# Tuning a nanobody against bacterial inorganic pyrophosphatase

The nanobody covered a surface of bacterial inorganic pyrophosphatase made mostly of loops, where a stretch rich in glycine and aspartate ran into a tryptophan, with histidine and basic side chains nearby.

Target sequence: MTTKAQLDYCQNCRLLIGQRVTVTVTRPLGSVHPKHSDLRYYVNYGHVKGFVGGDGDWQDAYVLGVEQPVQSFTGRVIAVVVRRNDVETKLVVAPEGAHFPKRQIARTVHFQEKYFDHIILTE

Starting nanobody: QVQLVESGGGLVRTGGSLRLSCAASGSISDDYLMKWYRQAPGLQREWIATIDTNGNTYYASSVEGRFTGSRENEETVYLYLNNLEPEDTAVYYCEVSPYSEEGSYWGQGTQVTVSS

Computed backbone of the complex, before any changes:
Amino acid sequence: MTTKAQLDYCQNCRLLIGQRVTVTVTRPLGSVHPKHSDLRYYVNYGHVKGFVGGDGDWQDAYVLGVEQPVQSFTGRVIAVVVRRNDVETKLVVAPEGAHFPKRQIARTVHFQEKYFDHIILTE
Amino acid sequence: QVQLVESGGGLVRTGGSLRLSCAASGSISDDYLMKWYRQAPGLQREWIATIDTNGNTYYASSVEGRFTGSRENEETVYLYLNNLEPEDTAVYYCEVSPYSEEGSYWGQGTQVTVSS
């Protein structure tokens, strides 16, 4: 059920892999989702300056490799989480030079992505 | 504080065209998105288009190819509605989403009615 616009958006997000971006953290590590009280964030999560996501809002991102809550983080896009039947994707951002195997990325974002049919793209 | 005023709605026959405008007043010291939504009777509000500060445009699949957004200047955007159909009948809203602020600013809406 993927439209041409969804395919174009997903390919454009792949082009972001490797780019340096700044994430404004809206859900700091340890915080609880305001609408789902059973959802705790085990990573810093927010949105990326200068990028628009497939739903027309600012592009969302997970921050990996930062073990304390932060207000912002600048790093490299290392992956894209693509949700099936959705134009929405999430970027995965990590410190420069950090290496995260796909399996580790998947485990780290599982707390939120377990509710969605998804794949993780690293290239 | 930002105030938004939509205009350009009206009654048009099937196949017709309209140009909606959204004018922002006040100052925003942040990057922001200017977005278009619509709400048909009995339905939930639907995102249809986004125009960013650089003039890039993004569309929902339901309107792509028929609707075109553009930025006139920092405060004003347009939405060109082409090949209108009765199911496009809705109140069309403009919304501004600042990057660094939570929440957004909404206009009061402009009615578009497409007759057969």

All structures were computer models, and their effects on binding were predicted rather than measured. Below, target residues are labelled as such, and all others belong to the nanobody.

At the start, CDR1 lay against target V52, D57 and W58, while framework W47 and CDR2 covered neighbouring parts of that loop. In CDR3, Y99 reached target T24, H47 through K49, and W58.

## Design 1: P98D

P98, in CDR3, only grazed target W58. With aspartate there, predicted affinity rose, and this became the working design.

D98 found no lasting partner, but the pose shifted. D52 met target W58 and W47 met target V52, while D31 and S97 lost their contacts with target W58. Removing proline may have let the loop settle differently.

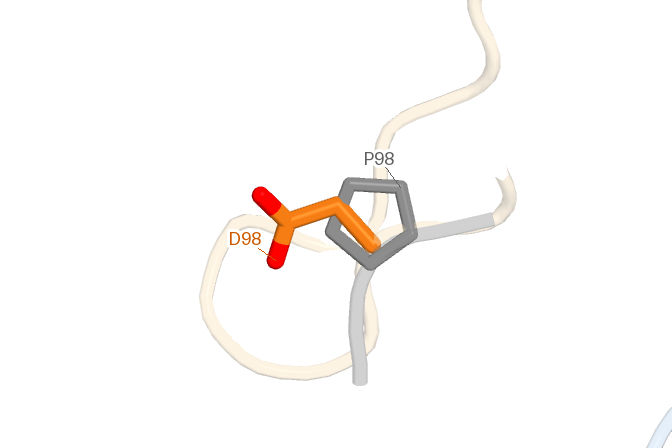
P98D with the old binder laid onto the new pose, the old side chain gray and the new one orange; target residues, blue in close-ups, are too distant to appear here. Here and below, any dashes link polar atoms that lie close in one sampled model; the text counts only contacts that most of the models share.

## Design 2: T53I, T57V, Y99F, E102D

Neither CDR2 threonine had a steady target contact. In CDR3, Y99 rested on target H47 and W58 and hydrogen-bonded to the latter's backbone, while E102 formed a salt bridge with target R27. The combination was predicted to diminish binding sharply and was dropped.

F99 touched only target W58, and I53, V57 and D102 held nothing consistently. The lost polar bonds were plausible causes, though the substitutions could not be judged separately.

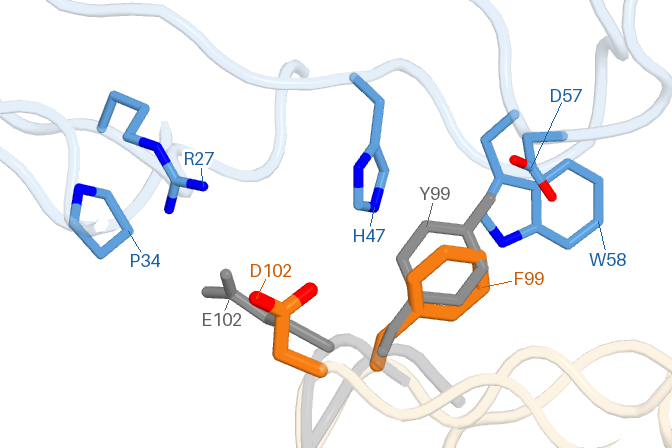
Y99F and E102D with target R27, P34, H47, D57 and W58.

## Design 3: Y99F

This substitution removed only the hydroxyl linking Y99 to the backbone of target W58. It underperformed in silico, so tyrosine stayed.

The ring still lay against target H47 and W58, suggesting that the hydrogen bond was useful in this pose.

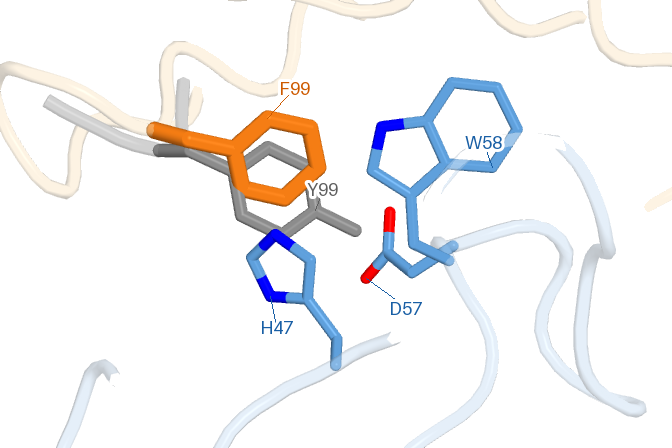
Y99F beside target H47, D57 and W58.

## Design 4: Y99F, S100I, E102D, G103D

In CDR3, Y99 contacted target H47 and W58, E102 paired with target R27, and S100 and G103 had no stable partners. Together the substitutions were predicted to stabilize the complex, and all were carried forward.

The backbones of F99 and I100 now hydrogen-bonded to target R27. F99 sat against target H47, D57 and W58, and I100 against target T26. D102 hydrogen-bonded to target H33, D103 formed a salt bridge with target K35, and D31 gained a hydrogen bond to target H47. This new network apparently outweighed the lost bonds, showing how much a substitution's effect can depend on its neighbours.

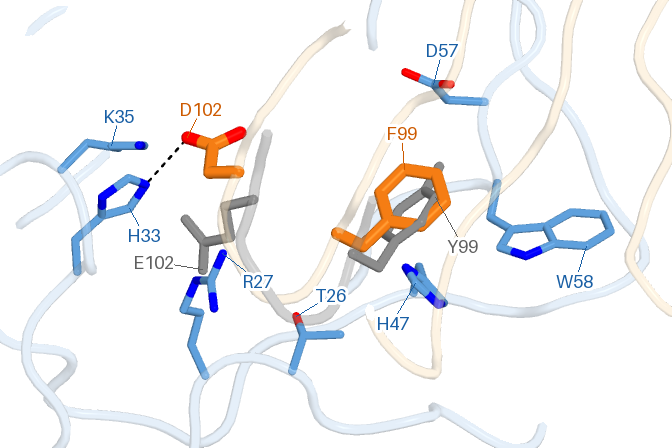
Y99F and E102D, with the old binder laid onto the new pose, near target R27, H33, K35, H47 and W58.

## Design 5: D31L

D31, in CDR1, had a hydrogen bond to target H47 and a salt bridge to target K49. Predicted affinity fell steeply with leucine, and the working design kept aspartate.

L31 nestled against target T24, H47 and W58, while Y58 lost touch with target W58. Nonpolar contact seemed a poor replacement for the carboxylate's bonds.

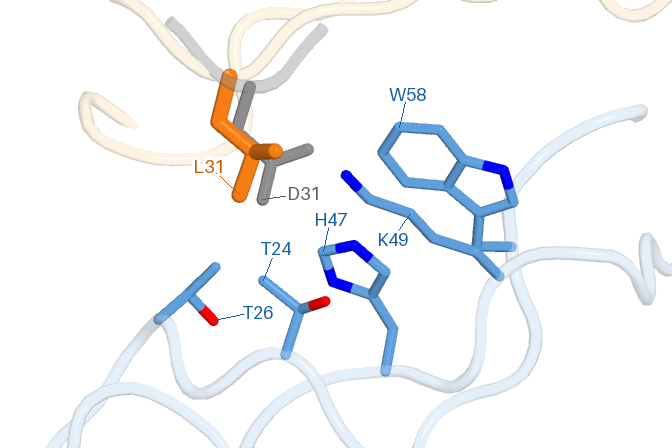
D31L among target T24, T26, H47, K49 and W58.

## Design 6: S97R

S97, in CDR3, hydrogen-bonded to target D57. Arginine was predicted to boost binding and joined the working design.

R97 lay along target D57 and formed a salt bridge with it. A long, positive side chain probably suited this acidic spot better than a small hydroxyl.

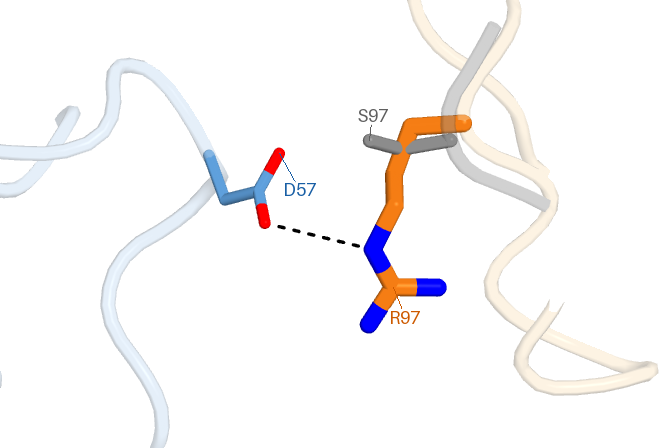
S97R next to target D57.

## Design 7: R97Y, F99H, I100W, D102F

R97 paired with target D57, F99 and I100 held target R27 through their backbones, and D102 bonded to target H33. This CDR3 variant underperformed badly in silico and was set aside.

W100 reached target V25 and T26, and F102 touched target R27, H33 and P34. However, the salt bridge at 97 and the hydrogen bonds at 99 and 102 disappeared. The added aromatic surface probably could not repay those losses.

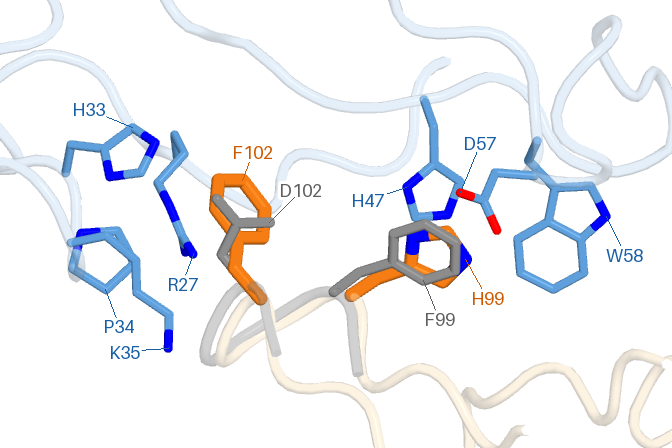
F99H and D102F with target R27, H33, P34, H47 and W58.

## Design 8: I100S

I100, in CDR3, contacted target R27 through a backbone hydrogen bond. Going back to serine was predicted to diminish binding, so isoleucine remained.

S100 made the same bond, so the contacts did not explain the difference. Branched isoleucine might have helped to shape the loop.

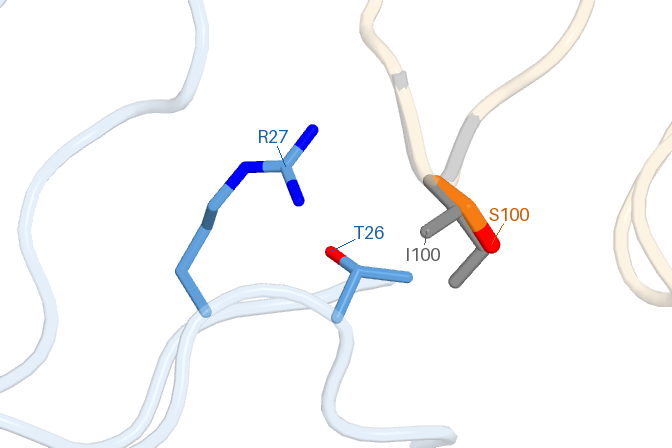
I100S near target T26 and R27.

## Design 9: D102L

D102, in CDR3, leaned on target H33 and hydrogen-bonded to it. Leucine was predicted to destabilize the complex severely and was not kept.

L102 touched target R27, H33 and P34 without that bond, and R97 fitted less closely against target D57. Because leucine resembles aspartate in shape, the loss pointed toward a need for polarity or negative charge.

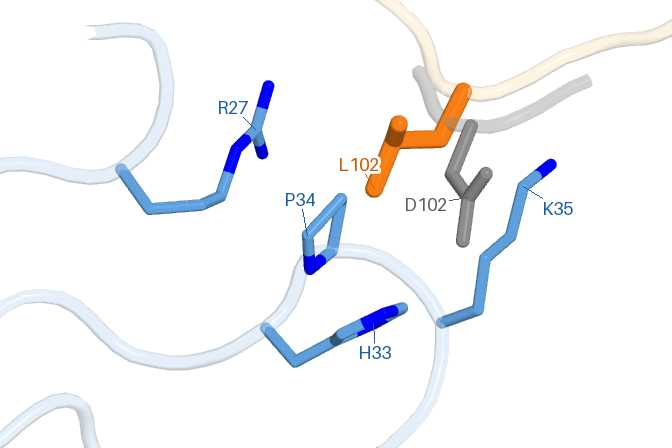
D102L beside target R27, H33, P34 and K35.

## Design 10: D52N

D52, in CDR2, rested against target W58. Predicted affinity fell with the neutral amide, leaving the working design unchanged.

N52 kept the same contact. Charge may have mattered at longer range, but the contacts offered no explanation.

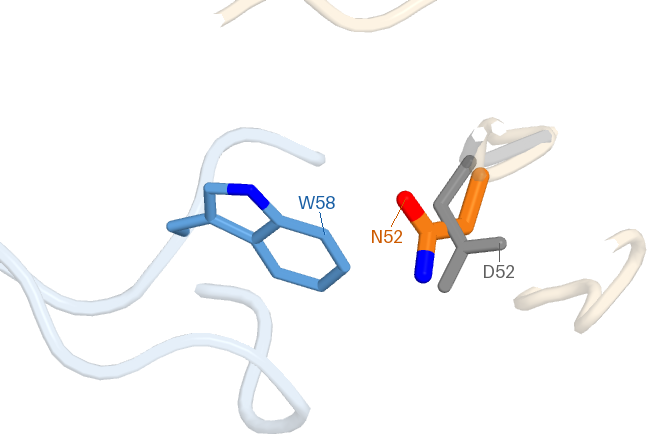
D52N next to target W58.

## Design 11: D31S

Serine replaced the CDR1 aspartate that bonded to target H47 and K49. The result was a large fall in predicted affinity, and D31 stayed.

S31 merely brushed target T26, H47 and W58, and Y58 again came away from target W58. Since neither a small polar residue nor leucine could stand in, the carboxylate itself was probably important.

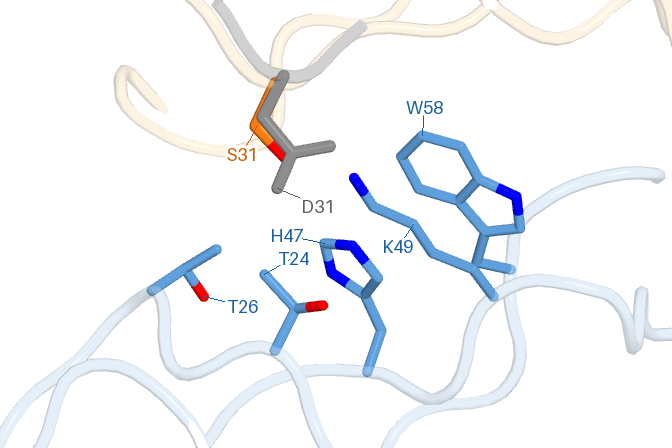
D31S among target T24, T26, H47, K49 and W58.

## Design 12: L33I, Y58I, R97N, F99Y

L33 in CDR1 touched target D57 and W58, and Y58 in CDR2 covered target G50, V52 and W58. In CDR3, R97 paired with target D57, and F99 lay against target H47, D57 and W58. The set underperformed in silico and was discarded.

I33 lost target D57, and N97 traded the salt bridge for a hydrogen bond. I58 kept the same partners, while Y99 added hydrogen bonds to target D57 and the target W58 backbone. The missing charge pair may have outweighed these gains, though it was not tested alone here.

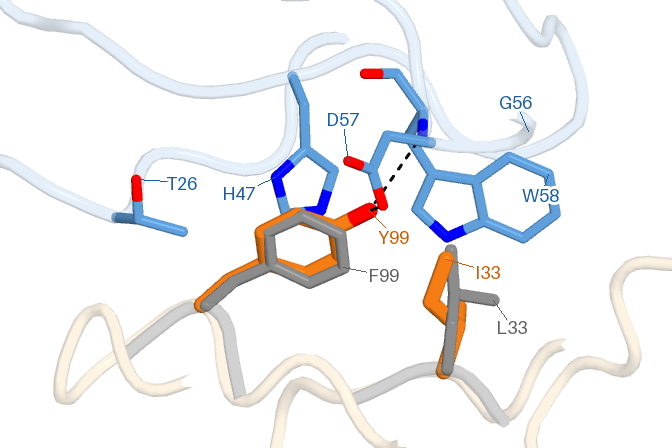
F99Y and L33I with target T26, H47, G56, D57 and W58.

## Design 13: D102R

This substitution reversed the charge of the CDR3 residue bonded to target H33. It was predicted to diminish binding greatly, so aspartate was retained.

R102 pressed against target R27, bringing like charges together. F99 lost its backbone bond to that arginine, and D31 its bond to target H47. Repulsion likely compounded the loss of the target H33 contact.

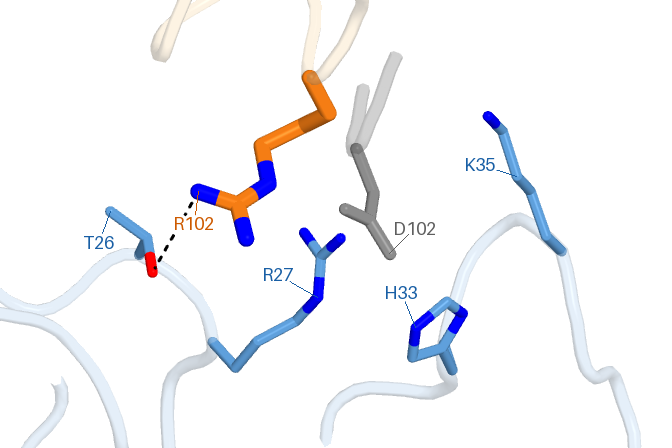
D102R near target T26, R27, H33 and K35.

## Design 14: Y58A

Y58, in CDR2, spread across target G50, V52 and W58. Trimming it to alanine was predicted to destabilize the complex, and tyrosine stayed.

A58 reached only target V52, and the salt bridge between D31 and target K49 vanished. A bulky side chain here may have helped to seat the nanobody.

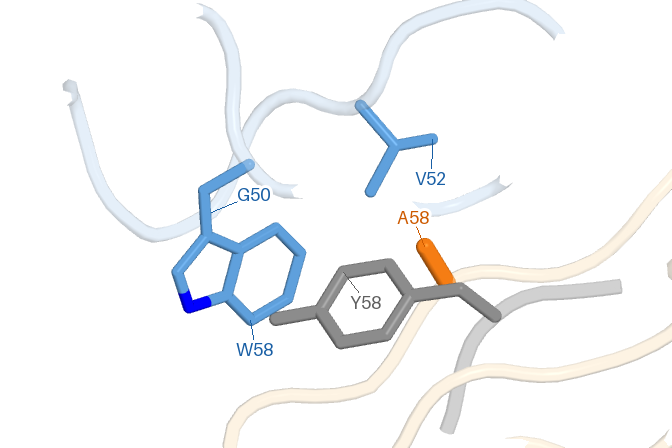
Y58A beside target G50, V52 and W58.

## Design 15: K35N

The nanobody's K35, in CDR1, formed a salt bridge with target D57, hydrogen-bonded to the target D55 backbone and touched target G56. With asparagine, predicted affinity fell sharply, so lysine was kept.

N35 bonded to the target G56 backbone, while T50 lost its own bond there. Although W47 gained contact with target V52 and G54, the acidic loop appeared to need lysine's reach and charge.

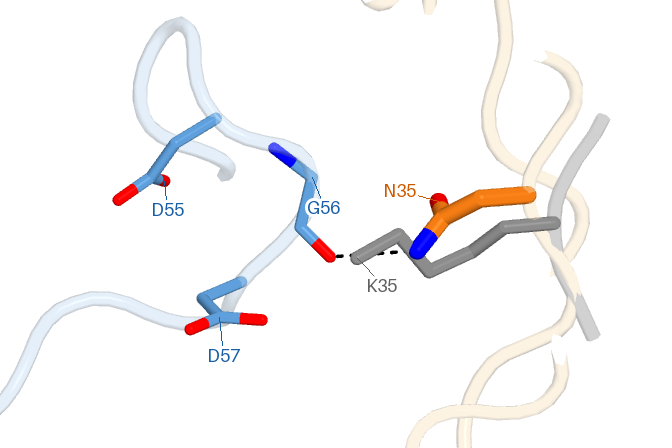
Nanobody K35N with target D55, G56 and D57.

## Design 16: D31I, I100Y, D102K, D103G

D31 in CDR1 held target H47 and K49, while I100, D102 and D103 in CDR3 engaged target R27, H33 and K35, respectively. This design underperformed by a wide margin in silico and was not adopted.

Its placement on the target was too uncertain to assign contacts. Stripping acidic residues from beside a basic surface was a plausible cause, consistent with the single substitutions at 31 and 102.

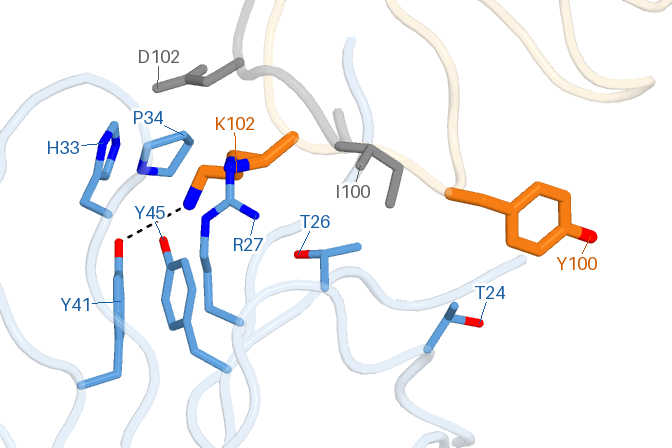
D102K and I100Y with target T24, T26, R27, H33, P34, Y41 and Y45.

## The best design and what the target favored

Design 6 was the best overall. It carried S97R, P98D, Y99F, S100I, E102D and G103D, had a confidently modelled interface, and far outperformed the starting nanobody in silico.

Final sequence: QVQLVESGGGLVRTGGSLRLSCAASGSISDDYLMKWYRQAPGLQREWIATIDTNGNTYYASSVEGRFTGSRENEETVYLYLNNLEPEDTAVYYCEVRDFIEDDSYWGQGTQVTVSS

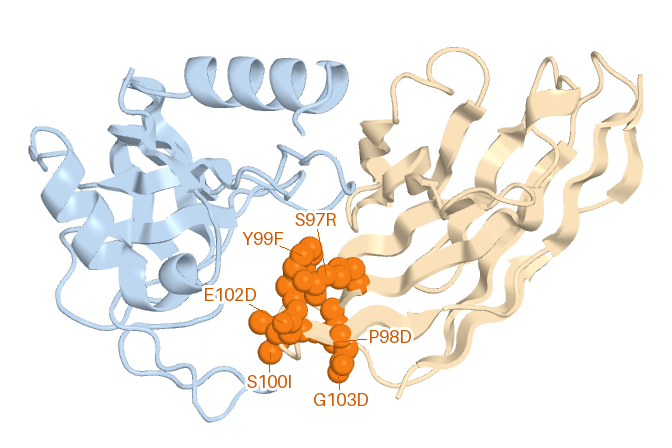
The whole final complex, with the target pale blue, the nanobody pale orange and side chains that differ from the start as orange spheres.

The predictions favored matching charge patch by patch. Target D57 was best served by long, positive side chains at nanobody positions 35 and 97. Aspartate was preferred at 31, facing target H47 and K49, and at 102, facing target H33. D103 paired with target K35, although its contribution was never isolated.

Around target W58, the preferred interface placed L33, D52, Y58 and F99, with W47 and T50 against the adjoining loop. The backbones of F99 and I100 held target R27. Isoleucine was favored over serine at 100, and aspartate over proline at 98.

The models argued against shrinking Y58 to alanine, neutralizing D31, D52 or nanobody K35, placing a positive charge beside target R27, and trading salt bridges or hydrogen bonds at 31 and 102 for hydrophobic bulk.